# Redesigning a minibinder against a Verrucomicrobiaceae N-acetyltransferase

The target is an N-acetyltransferase from Verrucomicrobiaceae.

Target sequence: MSLGLPSFPVTLLRQWREEDLEAFTEMNADPEVMRFFPRVLTAEESRVSLQRLREGIDQRGWGLWAVQVEGELAGFTGLAEPRFIAPFTPCVEIGWRLRRAFWGRGIAHAAALQAMNHAFDVLRLEELVSFTAAGNDRSRKLMERLGFTRDPQEDFLHPSLPEGHPLRLHVLYRKRRKEWVVETSTARESERLMERGLQSAASRAQSRER

Starting binder sequence: MSLFEKFYKKKWSKFYDSPEMTEKDRRKMRTMRVMANVYMRVLAEMKENGTASPEDQKELFKVFLEKYDEVMKKLD

Predicted structure:
């Protein structure tokens, strides 16, 4: 009874549902999930947060989407505008948070690529940023695997955290649309080639079953 | 474990376990994932339509591998 093998990360980014609240609340109350955020959330804070995330997507058509894997809420991934002032704001950031059970399976990576597709190909943003507490090695590694790069001169003290806070030092990563376009051009062509080939095979199967 | 799942697990661990990723590696990984997503979507549609016998699934996977190998060779 092992499900420790990496599952294929068929991930769906979607609008939030009321039934997501229980899993979302549990995720935000988990100290390991929230290790690099200032504190865990109460149930009421999670309820308010979920409502804001849902409304944001309704208003803009984008935001921090619910990540669904095999019918379950796995967490969130998506785009946001930071609410604080820093030398790099205003900007659009990409971020993620997954329930602990869904770590190590490539799910955040798969979801982040879909969010990046929305940002660069649909919204045509020229740049995305991603930032995290300097000690958050898991998120930094993901940013790097997604092709974001860091300039150490842009490390910053998060303005919403008080002086001396252990998480105050943050690192800033950037990804430009021109880099994305180069990296994705072959993937788009390959997706179309695969769609044509597999749809043809599916049509043959349908004819045989008749 | 299906043939596709065995294939995906093998390819996924090649990228996930790598300590270093070049731009070429990122292109290959992204390309693998979009093609795999297409496979999963088409298979789900076939199951919904009742056209996913074991033989149909084998044929679908055979076509997937053919196109996958063609594309990945070009990325080398």
């Amino acid at each position: 009874m092992s499900l420790g093998l990496p599952s294929f990360p068929v991930t769906l980014l979607r609008q939030w549902r009321e039934e997501d609240l229980e899993a979302f609340t549990e995720m935000n109350a988990d100290p390991e999930v929230m290790r690099f955020f200032p504190r865990v959330l109460t149930a009421e804070e999670s309820r308010v947060s979920l409502q804001r995330l849902r409304e944001g997507i309704d208003q803009r058509g984008w935001g921090l989407w619910a990540v669904q894997v095999e019918g379950e809420l796995a967490g969130f991934t998506g785009l946001a505008e930071p609410r604080f002032i820093a030398p790099f704001t205003p900007c659009v950031e990409i971020g993620w948070r997954l329930r602990r059970a869904f770590w190590g399976r490539g799910i955040a990576h798969a979801a982040a690529l879909q969010a990046m597709n929305h940002a660069f190909d649909v919204l045509r943003l020229e740049e995305l940023v991603s930032f995290t507490a300097a000690g958050n090695d898991r998120s930094r590694k993901l940013m790097e695997r997604l092709g974001f790069t860091r300039d150490p001169q842009e490390d910053f003290l998060h303005p919403s955290l008080p002086e001396g806070h252990p998480l105050r030092l943050h690192v800033l990563y950037r990804k430009r649309r021109k880099e994305w376009v180069v990296e994705t051009s072959t993937a788009r062509e390959s997706e179309r080639l695969m769609e044509r080939g597999l749809q043809s095979a599916a049509s043959r199967a349908q004819s045989r079953e008749r | 474990m299906s043939l596709f799942e065995k294939f995906y697990k093998k390819k996924w661990s090649k990228f996930y376990d790598s300590p270093e990723m070049t731009e070429k590696d990122r292109r290959k990984m992204r390309t693998m994932r979009v093609m795999a997503n297409v496979y999963m979507r088409v298979l789900a549609e076939m199951k919904e339509n009742g056209t996913a016998s074991p033989e149909d699934q084998k044929e679908l996977f055979k076509v997937f591998l053919e196109k996958y190998d063609e594309v990945m060779k070009k990325l080398d």

All structures and outcomes here are computed predictions, untested by experiment.

## 1. Position 29

The first design changes the binder's methionine 29 to glutamate. Met29, in helix 2, rests against target His109.

Looking at this replacement, the predicted binding verdict is strongly favorable. Glu29 only grazes target His109 and Leu113, but binder Phe15 and Ser18 gain backbone hydrogen bonds to target Arg145. A carboxylate may suit the neighborhood of a histidine and an arginine, letting nearby backbone settle, though its own contacts hardly explain so large a gain. This design becomes the running best.

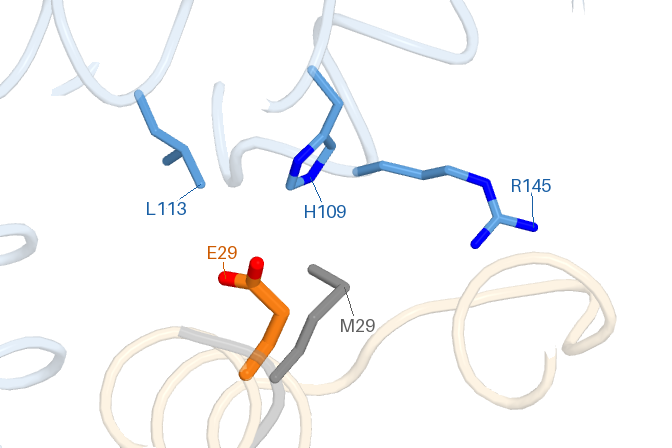
Methionine 29 to glutamate, with the old side chain gray, the new one orange, and target His109, Leu113 and Arg145 blue. The close-ups each come from a single predicted structure, whose polar contacts are dashed; some don't hold up in repeat predictions, and the text doesn't count them.

## 2. Positions 15, 16 and 18

In helix 1 and the following loop, this design changes phenylalanine 15 to glutamate, tyrosine 16 to isoleucine and serine 18 to glutamine. The Phe15 and Ser18 backbones hydrogen-bond to target Arg145, while Tyr16 lies against target His109 and Arg145.

Flag on these replacements: a large predicted affinity loss. Glu15 forms a salt bridge with Arg145, but Ile16 only brushes it and Gln18 loses contact. The new charge pair probably cannot substitute for the earlier fit around that arginine. The running best stands.

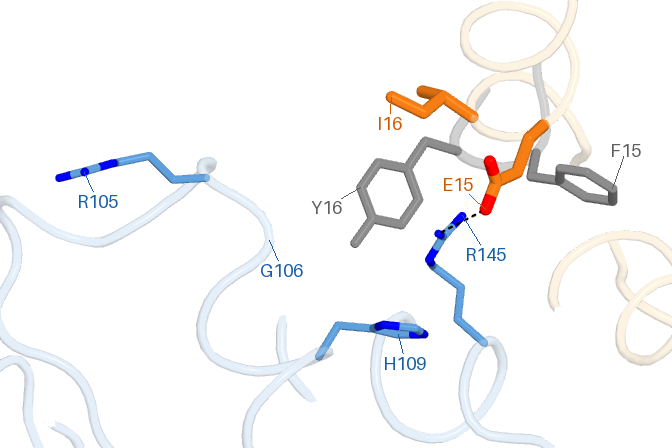
Tyrosine 16 to isoleucine and phenylalanine 15 to glutamate, beside target Arg105, Gly106, His109 and Arg145.

## 3. Position 12

Next comes tryptophan 12 to threonine in helix 1, where the indole ring covers target Gly106 and His109.

Let's talk about this replacement. It is predicted to hurt binding badly and is dropped. Thr12 has no lasting target contact, and binder Tyr16 also leaves His109. Glycine leaves a flat surface that a broad ring can cover, and threonine is probably too short to reach it.

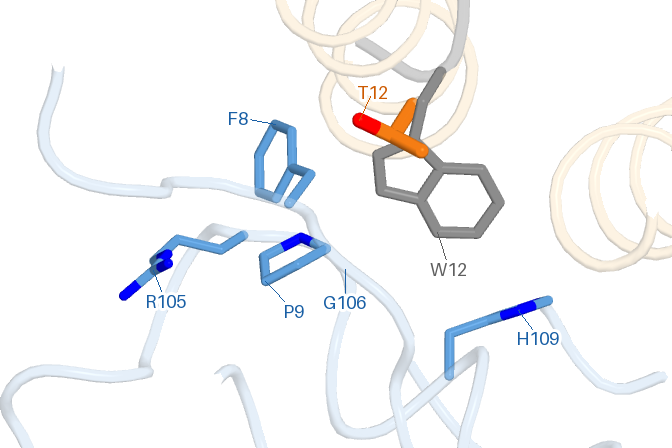
Tryptophan 12 to threonine, with target Phe8, Pro9, Arg105, Gly106 and His109.

## 4. Positions 33, 37 and 70

This design changes arginine 33 to valine, asparagine 37 to methionine and glutamate 70 to methionine. In helix 2, Arg33 and Asn37 hydrogen-bond to the backbone of target Phe8. Arg33 also meets target Ala110 and Leu113, and Asn37 meets target Ser7. Glu70, in helix 3, has no regular target partner.

Consider these replacements together. Relative to the running best, predicted affinity is sharply lowered, so none is kept. Val33 and Met37 both disengage, while Met70 reaches target Leu193. Neither nonpolar side chain in helix 2 can reproduce the bonds to the target's N-terminal loop, a plausible cause.

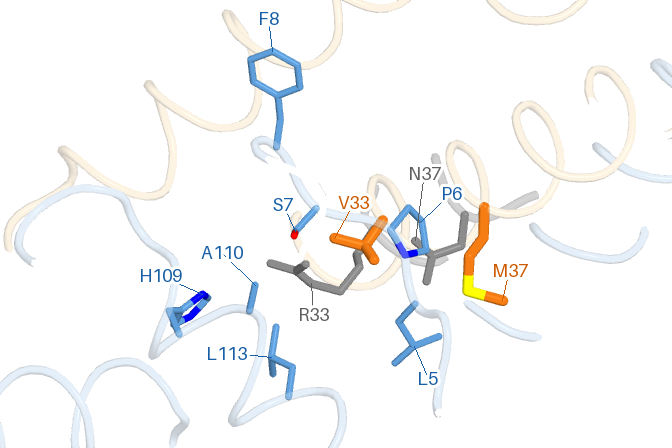
Arginine 33 to valine and asparagine 37 to methionine, near target Ser7, Phe8, Ala110 and Leu113.

## 5. Positions 15, 38 and 56

The replacements are phenylalanine 15 to asparagine, valine 38 to phenylalanine and aspartate 56 to alanine. The Phe15 backbone bonds to target Arg145, and Val38 in helix 2 sits against target Met194 and Glu195. Asp56 in helix 3 touches target Ala205 and pairs with target Arg208, close to the like-charged Glu209.

Upon these replacements, the complex is predicted to form far less readily, and the running best stays. The binder cannot be placed reliably, so there are no contacts to interpret. A bulky ring might crowd the space that Val38 fills, but any of the replacements could be responsible.

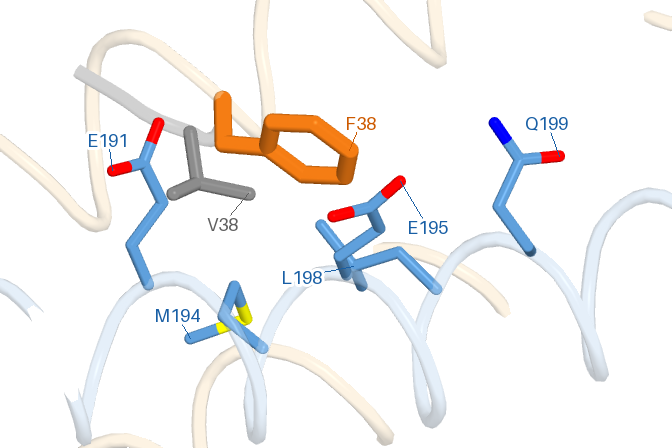
Valine 38 to phenylalanine, with target Glu191, Met194, Glu195, Leu198 and Gln199.

## 6. Positions 23, 41 and 45

Along helix 2, this design changes glutamate 23 to glycine, arginine 41 to histidine and glutamate 45 to serine. Arg41 touches target Leu5 and forms a salt bridge with target Glu195. Glu23 skims target Val182 and Glu183, and Glu45 skims target Gln199.

For these replacements, the model expects binding to fall, and they are set aside. None of the new residues holds a target contact. Histidine is shorter than arginine and mostly uncharged, so the lost salt bridge is a likely contributor. Glycine may also loosen the helix.

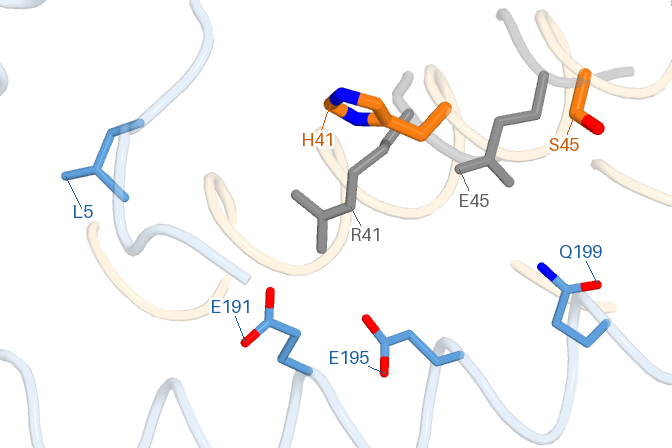
Arginine 41 to histidine and glutamate 45 to serine, with target Leu5, Glu191, Glu195 and Gln199.

## 7. Positions 18, 34 and 37

Here the replacements are serine 18 to phenylalanine, valine 34 to arginine and asparagine 37 to aspartate. The Ser18 backbone bonds to target Arg145, Val34 in helix 2 meets target Ala187 and Glu191, and Asn37 holds target Ser7 and Phe8.

Looking at this set, the computed binding verdict is strongly unfavorable, leaving the running best unchanged. Arg34 gains salt bridges to target Asp121 and Glu191 and a hydrogen bond to target Asn117. However, Phe18 touches Arg145 without the backbone bond, and Asp37, lacking asparagine's amide donor, releases the target loop. These losses may outweigh the added charge pairs.

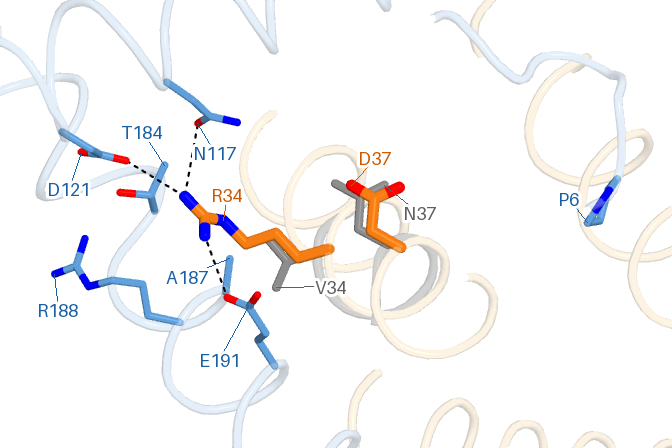
Valine 34 to arginine and asparagine 37 to aspartate, with target Pro6, Asn117, Asp121, Ala187 and Glu191.

## 8. Positions 23, 30 and 36

This design changes glutamate 23 to alanine, arginine 30 to glutamate and alanine 36 to valine, all in helix 2. Arg30 pairs with target Glu183, bonds to the backbone of target Leu146 and touches target Leu113 and Thr184, near the target's positive Lys175. Glu23 grazes target Val182 and Glu183, and Ala36 grazes target Phe8.

Flag on this combination: a steep drop in modelled affinity, so it is discarded. Glu30 keeps only Thr184, Ala23 brushes Glu183, and Val36 has no stable partner. Reversing a charge beside Glu183 may turn attraction into repulsion, although that replacement is not tested alone.

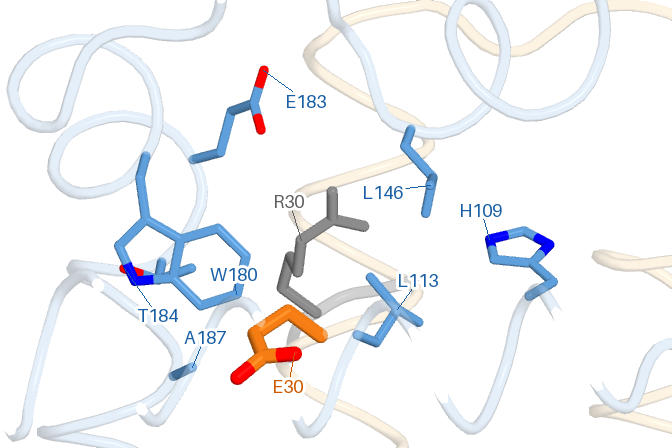
Arginine 30 to glutamate, with target Leu113, Leu146, Trp180, Glu183 and Thr184.

## 9. Positions 26, 37 and 56

The replacements are arginine 26 to tyrosine, asparagine 37 to lysine and aspartate 56 to glutamate. Arg26, in helix 2, touches target Gly147 and pairs with target Glu183. Asn37 bonds to the backbone of target Phe8, and Asp56 pairs with target Arg208.

Let's talk about this trio. It is expected to weaken binding greatly and is not carried forward. Tyr26 moves to target His109 and Arg145, and binder Phe15 and Ser18 lose their bonds to that arginine. Lys37 touches target Leu5 instead, while Glu56 loses its salt bridge but stays near target Glu209. The cost probably reflects several polar anchors slipping together.

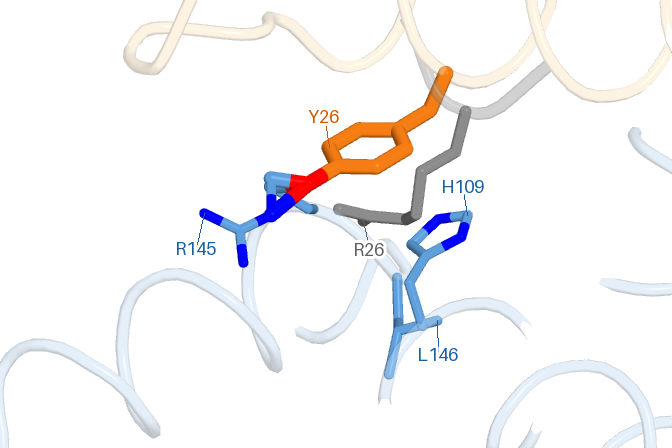
Arginine 26 to tyrosine, with the old binder laid onto the new pose, beside target His109, Arg145 and Leu146.

## 10. Positions 27, 30 and 56

This design changes arginine 27 to isoleucine, arginine 30 to glutamine and aspartate 56 to asparagine. Arg27, in helix 2, leans on target Glu183. Arg30 pairs with that glutamate near target Lys175, and Asp56 pairs with target Arg208 near target Glu209.

Consider this combination. Relative to the running best, predicted affinity is raised. Ile27 keeps the Glu183 contact, Gln30 lies against target Trp180 and Thr184, and Asn56 hydrogen-bonds to both Arg208 and Glu209. Neutral amides may retain useful contact while relieving like-charge repulsion, though no single replacement can take the credit. All three join Glu29 in the new running best.

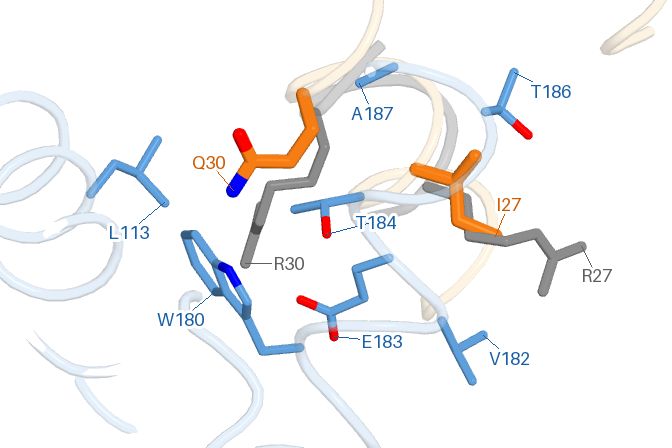
Arginine 30 to glutamine and arginine 27 to isoleucine, with target Leu113, Trp180, Glu183 and Thr184.

## 11. Position 16

The replacement is tyrosine 16 to leucine. Tyr16 now lies along target Arg105 and Gly106 and bonds to their backbones, while its own backbone bonds to target Arg145.

Upon this replacement, the modelled complex forms about as readily, and Tyr16 stays. Leu16 touches target Gly106 and His109 and preserves the Arg145 bond. Nonpolar contact may offset the lost hydrogen bonds. Isoleucine in design 2 branches differently and has companion replacements, so the two are not directly comparable.

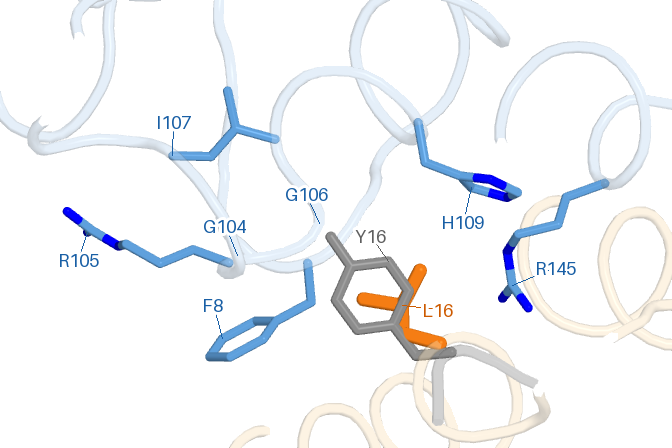
Tyrosine 16 to leucine, with target Arg105, Gly106, His109 and Arg145.

## 12. Position 17

This design changes aspartate 17 to serine in helix 1, where Asp17 makes no persistent target contact.

For this replacement, the model expects binding to hold. Ser17 is equally uninvolved, which probably explains the result, although binder Lys9 leaves target Phe8. The running best keeps Asp17.

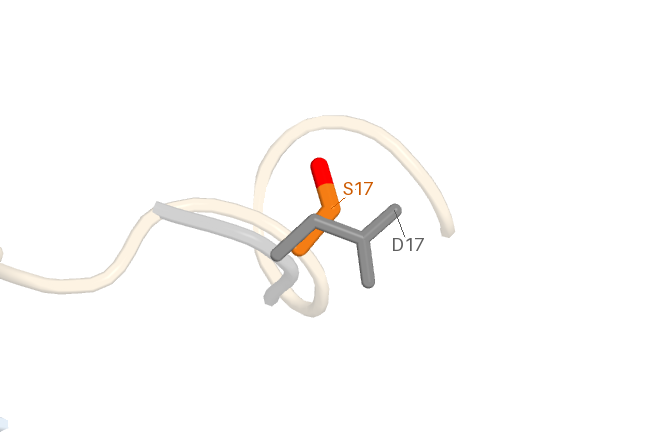
Aspartate 17 to serine, with no target residue near enough to draw.

## 13. Position 3

Next is leucine 3 to glutamate, early in helix 1. Leu3 has no consistent partner on the target.

Looking at this replacement, the predicted binding verdict is neutral. Glu3 also stays clear, so its charge is probably too remote to matter. Binder Tyr16 loses its bond to target Arg105 without evident cost. Leu3 is retained.

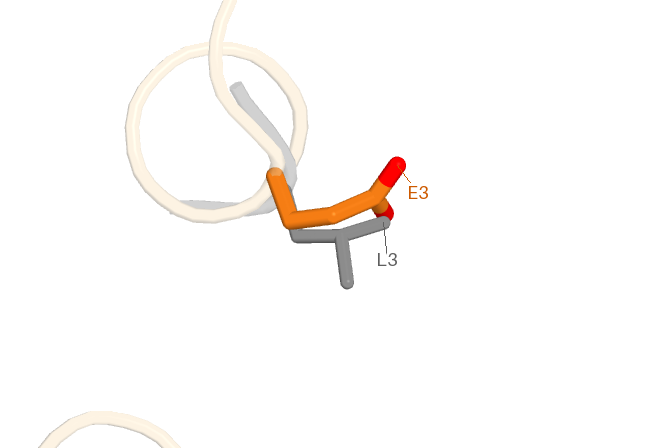
Leucine 3 to glutamate, with no target residue within drawing range.

## 14. Positions 12, 31 and 63

This design changes tryptophan 12 to glutamine, threonine 31 to serine and valine 63 to threonine. Trp12 now touches target Phe8 and Ala110 and bonds to the Phe8 backbone. Thr31 in helix 2 skims target Thr186, Ala187 and Ser190, and Val63 in helix 3 meets target Gly197, Leu198 and Ala201.

Flag on these replacements: little predicted change in affinity, so the running best remains. Gln12 only brushes target Phe8 and Arg105, Ser31 hydrogen-bonds to Ser190, and Thr63 keeps Leu198 and Ala201. The contrast with design 3 could reflect glutamine's longer reach, compensation by Ser31 or the changed running best.

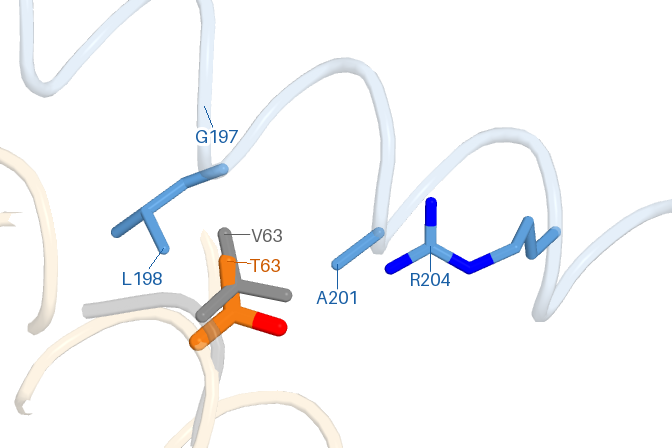
Valine 63 to threonine within the combined design, beside target Gly197, Leu198, Ala201 and Arg204.

## 15. Position 63

Now valine 63 to threonine comes alone, at the site facing target Gly197, Leu198 and Ala201.

Let's talk about this replacement. It leaves predicted binding essentially unchanged and is not adopted. Thr63 loses Gly197 but retains Leu198 and Ala201, probably because threonine closely matches valine's branched shape.

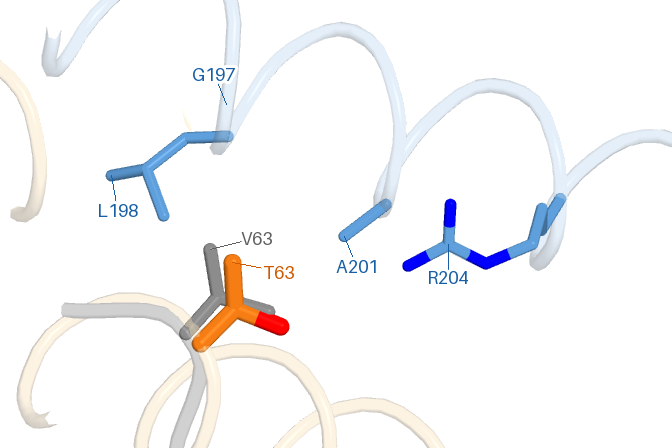
Valine 63 to threonine alone, with target Gly197, Leu198, Ala201 and Arg204.

## 16. Position 67

This design changes lysine 67 to tyrosine in helix 3, where Lys67 lies against target Met194.

Consider this replacement. Relative to the running best, computed affinity is neither clearly raised nor lowered. Tyr67 spreads across target Leu193, Met194 and Gly197, while binder Val63 loses Gly197 and binder Arg33 loses target Leu113. The gains and losses may cancel. Lys67 stays.

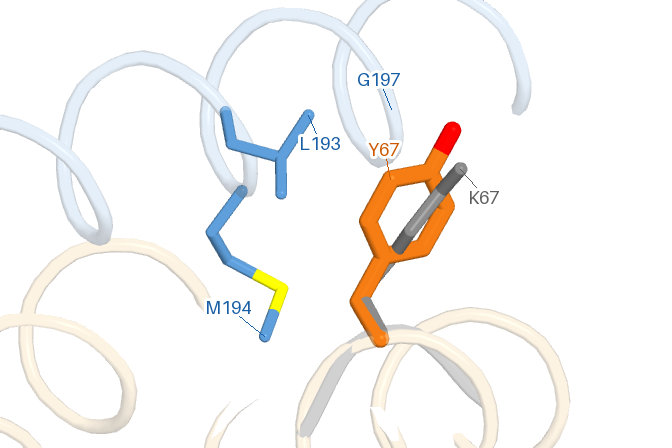
Lysine 67 to tyrosine, with target Leu193, Met194 and Gly197.

## What this target wants from a binder

The overall best is design 10, with a confidently modelled interface and far better predicted binding than the start. It carries arginine 27 to isoleucine, methionine 29 to glutamate, arginine 30 to glutamine and aspartate 56 to asparagine.

Final binder sequence: MSLFEKFYKKKWSKFYDSPEMTEKDRIKEQTMRVMANVYMRVLAEMKENGTASPENQKELFKVFLEKYDEVMKKLD

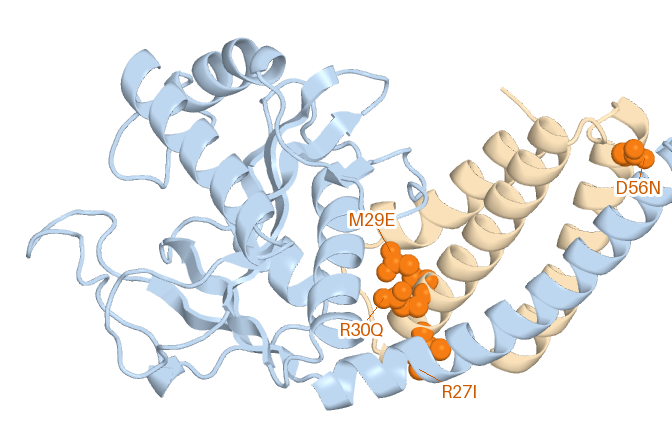
The final complex, with the target pale blue, the binder pale orange and side chains that differ from the start as orange spheres.

The predictions most clearly favor glutamate at binder position 29, beside target His109, accompanied by backbone bonds from binder positions 15, 16 and 18 to target Arg145. As a group, they also favor isoleucine at 27 and neutral amides at 30 and 56, where the target presents mixed charges.

Results from combined replacements favor keeping binder Arg26 and Arg41, opposite target Glu183 and Glu195, and hydrogen-bond donors at 33 and 37. Nonpolar binder residues, including Val34, Met35, Val38, Val42, Leu60 and Phe64, line the target helix bearing Met194 and Leu198, though most are never varied.

The predictions disfavor threonine at 12, along with combinations that put an acid at 30, add bulk at 34 or 38, or break the backbone bonds to target Arg145. They tolerate the single replacements tried at 3, 16, 17, 63 and 67, but reward none of them.